The target is a DUF2268 domain-containing protein from Pseudomonadota.

Target sequence: MQPDPSDRLFHLIAHEYGHIEQDPALDDENAPTTVLRQSLIEGTAELVAELISGQVSNVHLQSWTQGHVDEIDARFLADADSSDLSGWLYNGVGTPDQPGDLGYWVGYRIARAFYDKAGDKRAALRTLLDLKNPKDILAGSGWGTGPHG

Starting binder sequence: RKKLRSRRRLKRFRKKVEEEAREVVAEFKEKMRENGLDEEELLAKARDYIERLFEAFKELRELLGDGDSEITEEVEKILREILKEVYEELAE

Predicted starting complex, target first:
């Protein structure tokens, strides 16, 4: 099932607006880039898009990943500190066996878990957008401590 | 330095939205041919789409506790410019 083109554009505009609201310091060329950090940059933008559009993020990946979540999560944790993004982000459309941009989906799940656990949703969203400490967000989300991780 | 990073973000925003809008326009033109939608119906849908976008951005700013900002105004200006260009392409 493919989303309607106008819904696709709405989601993309909302996603990119999420990047506008992110801390400009995240564009600093001297900041370290890791799979975790970059996945949270993209995943937070996906969360923002869902919050303002009401649309479910990454529907195509949600279908494909069924039965694979524990494997994907274990691989992500093993790669989280790596500076090599090629297995997770900006890697094309992928194949039916290995979809591209899985980091968007994992990053979204971490960001959503962090947001859902927070008592103060405004503060949580600001923390996600500032992204001062990606590992604190990961730990606070509880992601990777259950059957999925 | 903050202004430079903000301008880079606005440029990136414009580029990505323009690229996707052109793809959507092409798909809408094909659907118009299949369904017989006329220009006035398409323009009405485009105006409604713009209104929904701006309401969504207002809701996000309220969620964040932010007021209006120079960056937010620039984003709205960019979206109006892109949607005007899309409108002109559809009118042809």
């Amino acid at each position: 099932m493919q989303p309607d083109p106008s819904d696709r554009l709405f989601h993309l505009i909302a996603h990119e607006y999420g990047h506008i609201e992110q801390d400009p310091a995240l564009d600093d060329e001297n900041a370290p880039t890791t799979v975790l950090r970059q996945s949270l940059i993209e995943g937070t933008a996906e969360l923002v898009a869902e919050l303002i559009s009401g649309q479910v993020s990454n529907v195509h990946l949600q279908s494909w990943t069924q039965g694979h979540v524990d494997e994907i999560d274990a691989r992500f944790l093993a790669d989280a500190d790596s500076s090599d993004l090629s297995g997770w982000l900006y890697n094309g459309v992928g194949t039916p066996d290995q979809p591209g941009d899985l980091g968007y989906w994992v990053g979204y799940r971490i960001a959503r878990a962090f947001y859902d656990k927070a008592g103060d949703k405004r503060a949580a969203l600001r923390t996600l957008l500032d992204l001062k400490n990606p590992k604190d967000i990961l730990a606070g989300s509880g992601w990777g401590t259950g059957p999925h991780g | 330095r903050k202004k430079l990073r903000s301008r880079r973000r606005l440029k990136r925003f414009r580029k990505k939205v323009e690229e996707e809008a052109r793809e959507v326009v092409a798909e809408f033109k094909e659907k118009m041919r299949e369904n017989g939608l006329d220009e006035e119906e398409l323009l009405a849908k485009a105006r409604d789409y713009i209104e929904r976008l701006f309401e969504a951005f207002k809701e996000l700013r309220e969620l964040l506790g932010d007021g209006d900002s120079e960056i937010t105004e620039e984003v709205e200006k960019i979206l109006r410019e892109i949607l005007k260009e899309v409108y002109e392409e559809l009118a042809e």

All structures and effects described here come from comparing computed models of the complex, and none has been measured.

The first design has arginine in place of Leu64, on the binder's second helix, and predicted affinity stays about the same. Leucine lies against the target's Glu21, Leu125 and Leu129. Arginine gives up the two leucines for salt bridges to the target's Glu21 and Asp130 and new hydrogen bonds, while the neighboring binder backbone loses its hydrogen bonds to target Arg122. Gains and losses appear to cancel, and the starting binder remains the current lead.

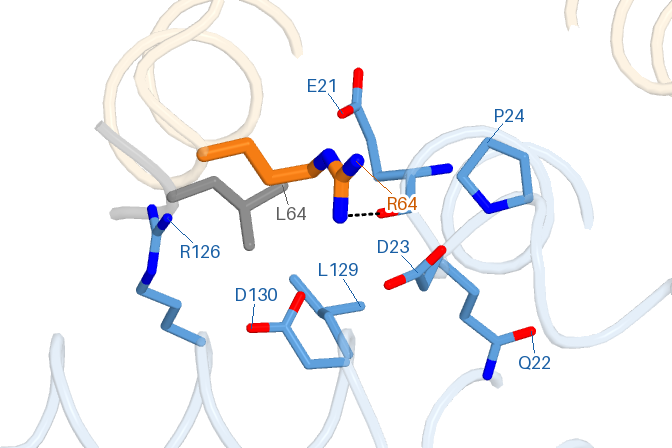
Arginine (orange) in place of Leu64 (gray), with target residues in blue, including Glu21, Arg126, Leu129 and Asp130. Only one of the repeated predictions is pictured each time, with dashes for its possible hydrogen bonds; only those that persist from model to model count as bonds in the text.

With leucine in place of Tyr49, also on the second helix, predicted affinity increases. Tyrosine touches the target's Ser6, Leu9 and Phe10 and hydrogen-bonds to the backbone there. Leucine keeps only the nonpolar contacts with Leu9 and Phe10. Elsewhere, binder Arg52 gains a salt bridge to target Asp7, and binder Thr72 meets target Tyr17. A smaller hydrophobic side chain may let the helices settle together better, outweighing the lost hydrogen bonds. This design becomes the current lead.

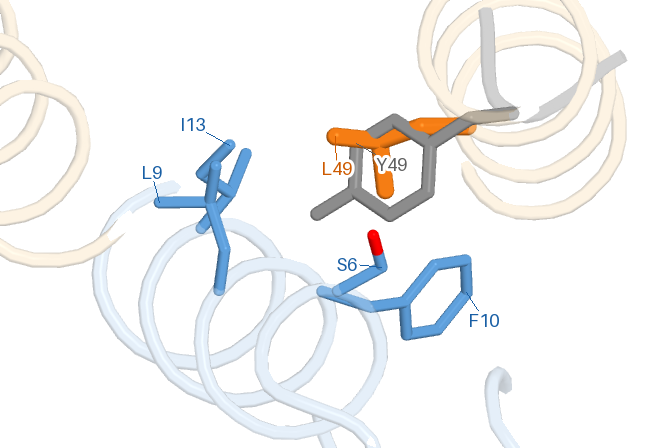
Leucine in place of Tyr49, beside the target's Ser6, Leu9, Phe10 and Ile13.

One helical turn along, tyrosine in place of Arg52 is predicted to destabilize the complex. Both side chains rest on target Phe10, but tyrosine cannot form the salt bridge to target Asp7, and binder Thr72 loses touch with target Tyr17. The cost could come from the missing charge or from accommodating a rigid ring, which this design alone cannot distinguish. Arg52 stays.

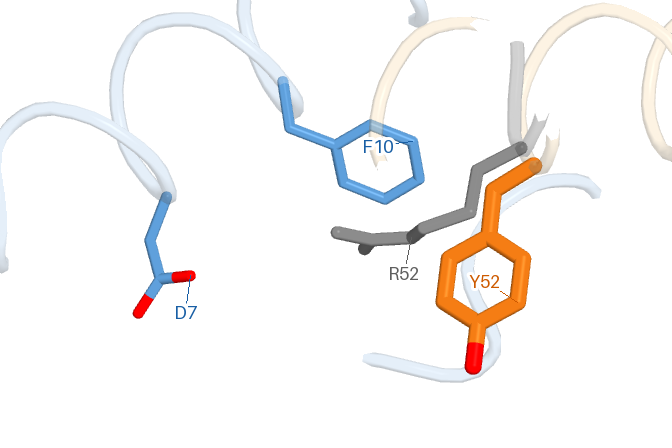
Tyrosine in place of Arg52, with the target's Asp7 and Phe10.

Arginine in place of Lys31, on the first helix, makes little difference to predicted affinity. Lysine only grazes target Pro5, whereas arginine makes fuller contact and keeps the positive charge. The extra contact seems to be worth little, and the replacement is not kept.

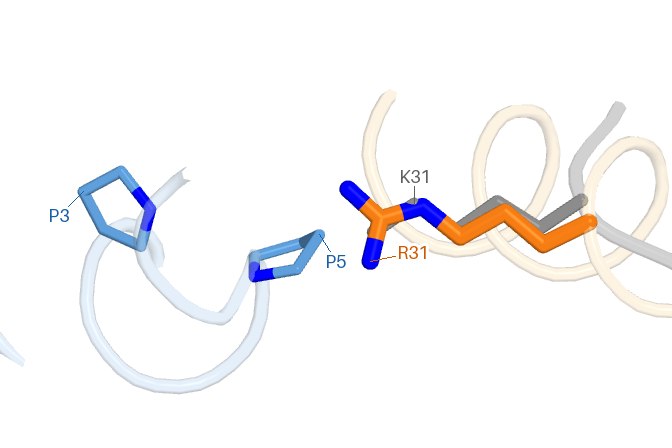
Arginine in place of Lys31, near the target's Pro3 and Pro5.

Isoleucine in place of Glu23, on the same helix, is predicted to be harmless but no help. Glutamate has no consistent partner on the target, and isoleucine merely brushes target Arg8. A hydrophobic side chain generally pays when it is buried, and there is probably little to bury it against here. The current lead stands.

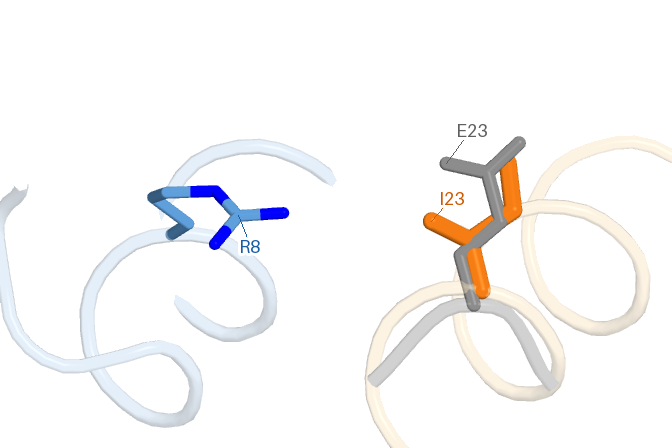
Isoleucine in place of Glu23, with target Arg8.

With asparagine in place of Arg52, predicted affinity holds roughly level. Like tyrosine, asparagine keeps the contact with target Phe10 and loses the salt bridge to target Asp7. The bridge therefore looks dispensable, and the earlier penalty more likely reflects the bulk or shape of tyrosine. The current lead keeps its arginine.

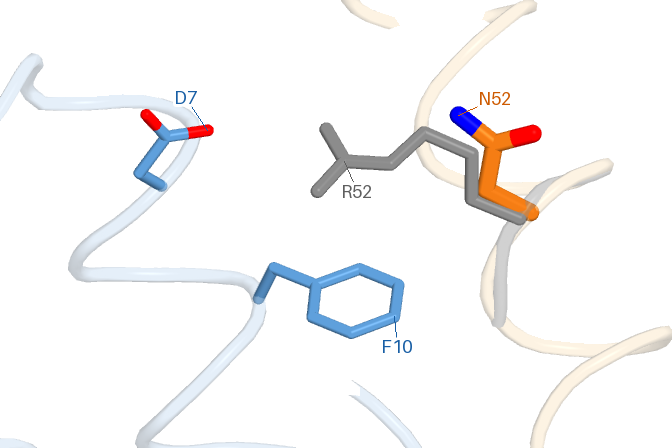
Asparagine in place of Arg52, beside the target's Asp7 and Phe10.

Glycine in place of Ala56, on the second helix, is predicted to stabilize the complex. Alanine's methyl group sits against target Ile52, which glycine hardly reaches. With the methyl gone, binder Phe57 gains contact with that isoleucine and binder Leu63 with target Leu125, while binder Leu60 loses contact with target Glu21. Glycine usually weakens a helix, but here the room it frees may let larger hydrophobic neighbors fit more closely. The current lead now carries both Leu49 and Gly56.

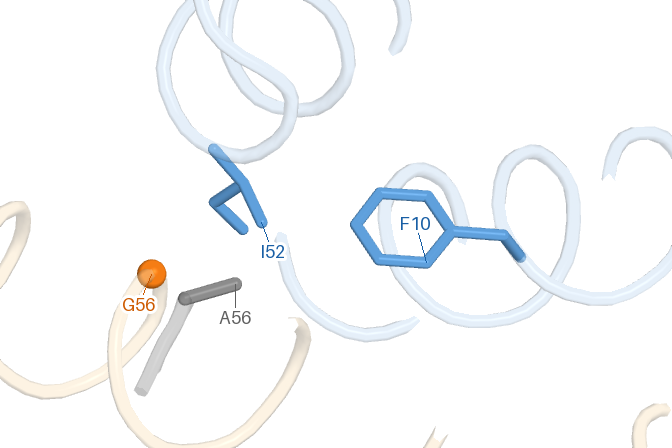
Glycine in place of Ala56, with the target's Phe10 and Ile52.

The next design has asparagine in place of Phe54, on the same helix, and predicted affinity falls. Neither residue makes lasting contact with the target, yet binder Leu60 parts from target Val48 and binder Thr72 from target Tyr17. The effect is presumably indirect: phenylalanine may brace the binder's own helices in a way that a small polar amide cannot. Phe54 is retained.

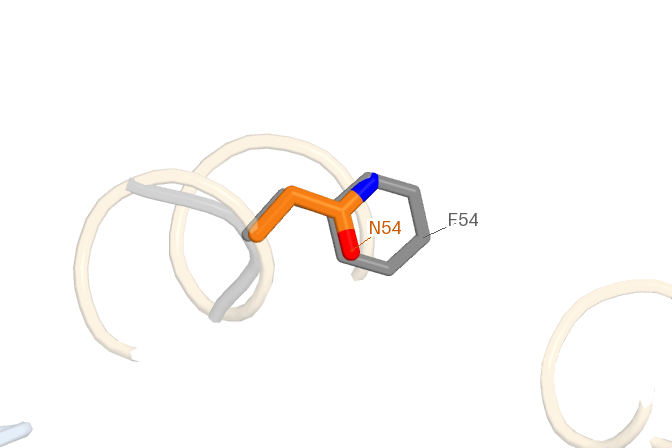
Asparagine in place of Phe54, with no target residue close enough to be drawn.

Isoleucine in place of Glu23, now in the lead containing Gly56, leaves predicted affinity essentially unchanged. Old and new side chains alike only skim target Arg8. A distant hydrogen bond appears between the backbone of binder Leu64 and target Arg126, without evident benefit, and the design is set aside.

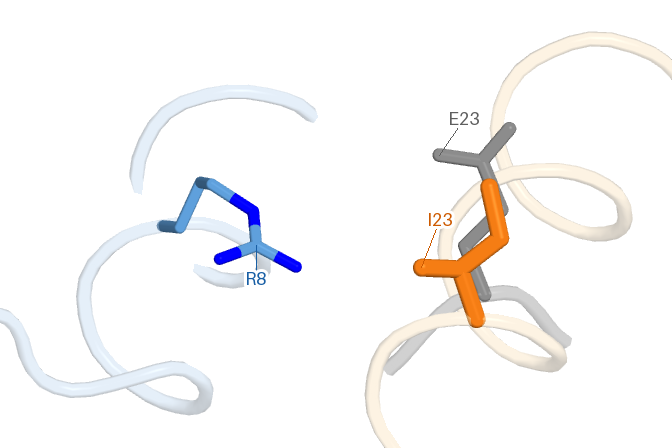
Isoleucine in place of Glu23, near target Arg8.

Tyrosine in place of Phe28, on the first helix, is predicted to be neutral. Either ring lies against target Pro5, and tyrosine adds hydrogen bonds to the target's Asp4 and the backbone of its Ser6. Such bonds may do little more than replace those the same groups would make with water. Phe28 stays.

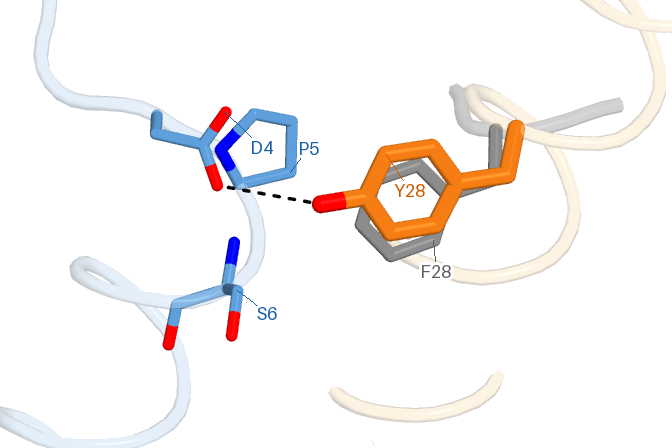
Tyrosine in place of Phe28, with the target's Asp4, Pro5 and Ser6.

With histidine in place of Glu23, predicted affinity scarcely moves. Histidine, like glutamate, makes only glancing contact with target Arg8. Acidic, aliphatic and aromatic side chains have now fared alike, suggesting that this position contributes little to recognition. The current lead is unchanged.

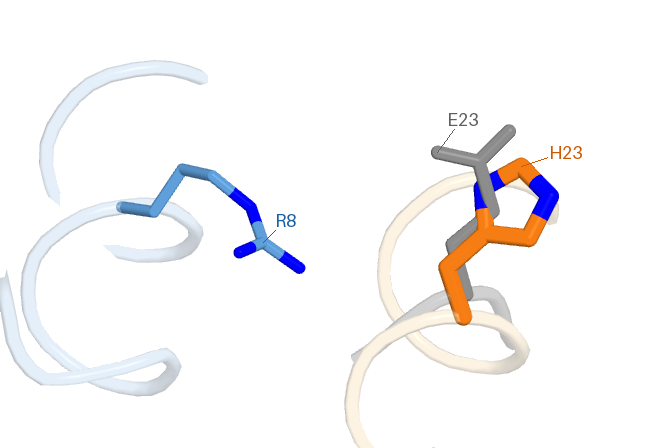
Histidine in place of Glu23, beside target Arg8.

Asparagine in place of Arg52, this time alongside Gly56, is predicted to be neither helpful nor harmful. In the current lead, arginine already lacks the salt bridge to target Asp7 and simply leans on target Phe10. Asparagine preserves that contact, which may be why it serves about as well. It is not carried forward.

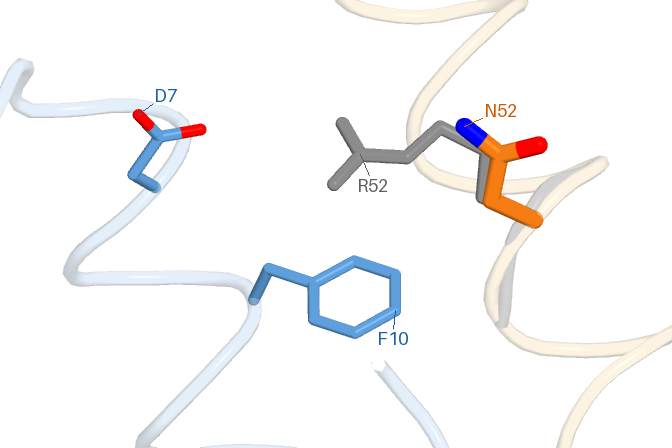
Asparagine in place of Arg52, near the target's Asp7 and Phe10.

On the third helix, isoleucine in place of Val86 has no appreciable effect on predicted affinity. Neither side chain engages the target in a sustained way, and the added carbon alters no contacts elsewhere in the interface. Val86 remains.

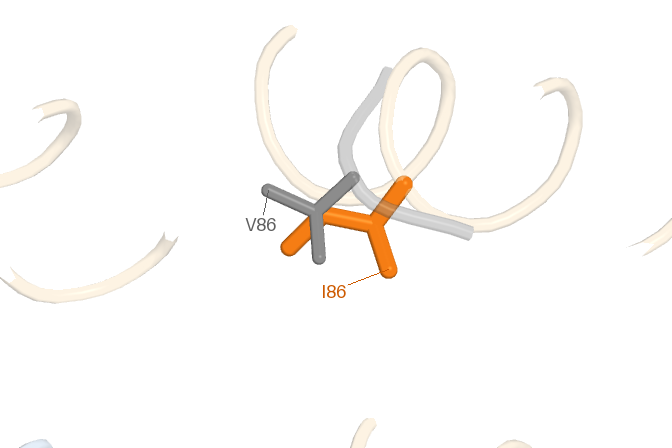
Isoleucine in place of Val86, with no target residue near enough to show.

Glutamate in place of Leu60, on the second helix, is predicted to destabilize the complex severely. Leucine nestles among the target's Tyr17, Val48 and Ile52. Glutamate still reaches Val48 and Ile52, but loses Tyr17 and brings a negative charge close to target Glu21. Burying a carboxylate beside a like charge is the probable cost. The disturbance also spreads: binder Asp66 loses its salt bridge to target Arg126, and binder Ile71 and Thr72 lose their contacts with target Ile20 and Tyr17, respectively. Leu60 is kept.

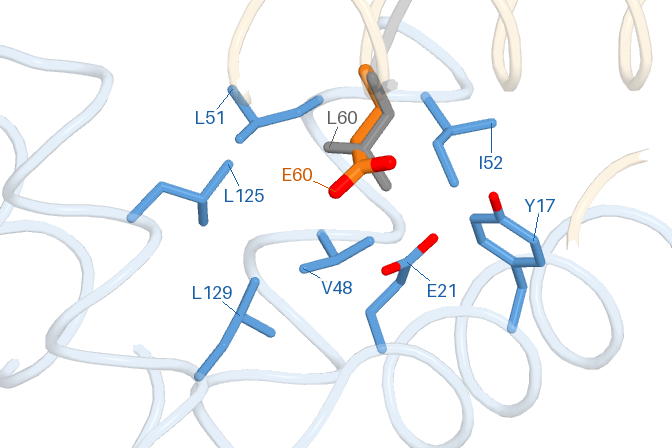
Glutamate in place of Leu60, among target residues including Tyr17, Glu21, Val48 and Ile52.

With phenylalanine in place of Leu79, on the third helix, predicted affinity decreases sharply. Both residues touch target Ile13. Elsewhere, binder Thr72 loses target Tyr17 and binder Arg9 gains target Ile20, changes that hardly explain so large a drop. The ring may be too bulky for a space suited to leucine, and the replacement is dropped.

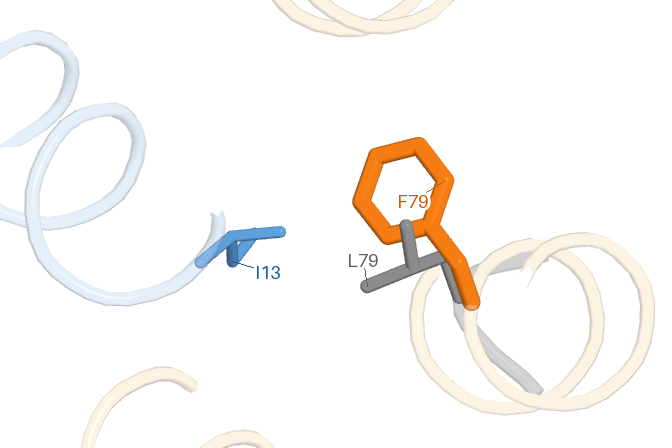
Phenylalanine in place of Leu79, with target Ile13.

The best design overall has leucine in place of Tyr49 and glycine in place of Ala56. Its predicted affinity is far above that of the starting binder, and its interface is modelled with confidence.

Final binder sequence: RKKLRSRRRLKRFRKKVEEEAREVVAEFKEKMRENGLDEEELLAKARDLIERLFEGFKELRELLGDGDSEITEEVEKILREILKEVYEELAE

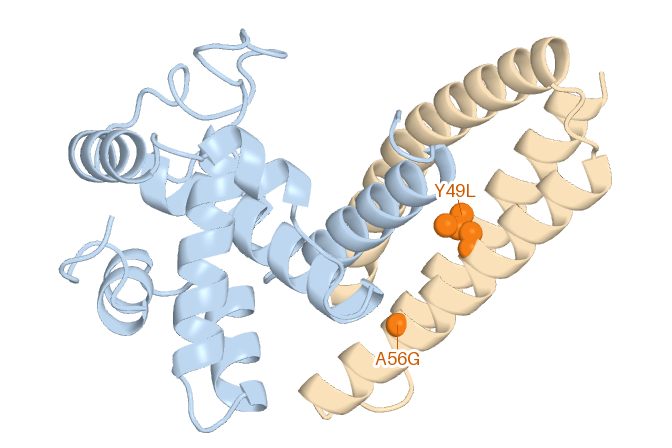
The whole final complex, with the target pale blue, the binder pale orange and the changed residues Leu49 and Gly56 as orange spheres.

Against this target, the predictions favor a closely fitted hydrophobic face. The binder's Leu49 and Leu53 cover the target's Leu9, Phe10 and Ile13, and its Phe13, Val17 and Leu79 also converge on that isoleucine. Binder Phe57 and Leu60 meet the target patch of Tyr17, Val48 and Ile52, while binder Ile71 and Val75 cover target Ile20. Contact between binder Thr72 and target Tyr17 disappears in every design whose predicted affinity falls, so it may be a sign of good seating. Complementary charges, untested by replacement, complete the interface: binder Arg9 and Arg12 pair with target Asp27, binder Lys16 with target Glu16, and binder Glu20 and Glu27 with target Arg8.

Among the side chains compared, the models prefer leucine at binder positions 49, 60 and 79, glycine at 56, and phenylalanine at 54, away from the interface. They disfavor a negative charge at 60, a small polar residue at 54, and the aromatic rings tried at 49, 52 and 79. Added polar bonds at 28 and 64 bring no predicted gain, whereas both predicted gains come from making a side chain smaller where it faces nonpolar target residues.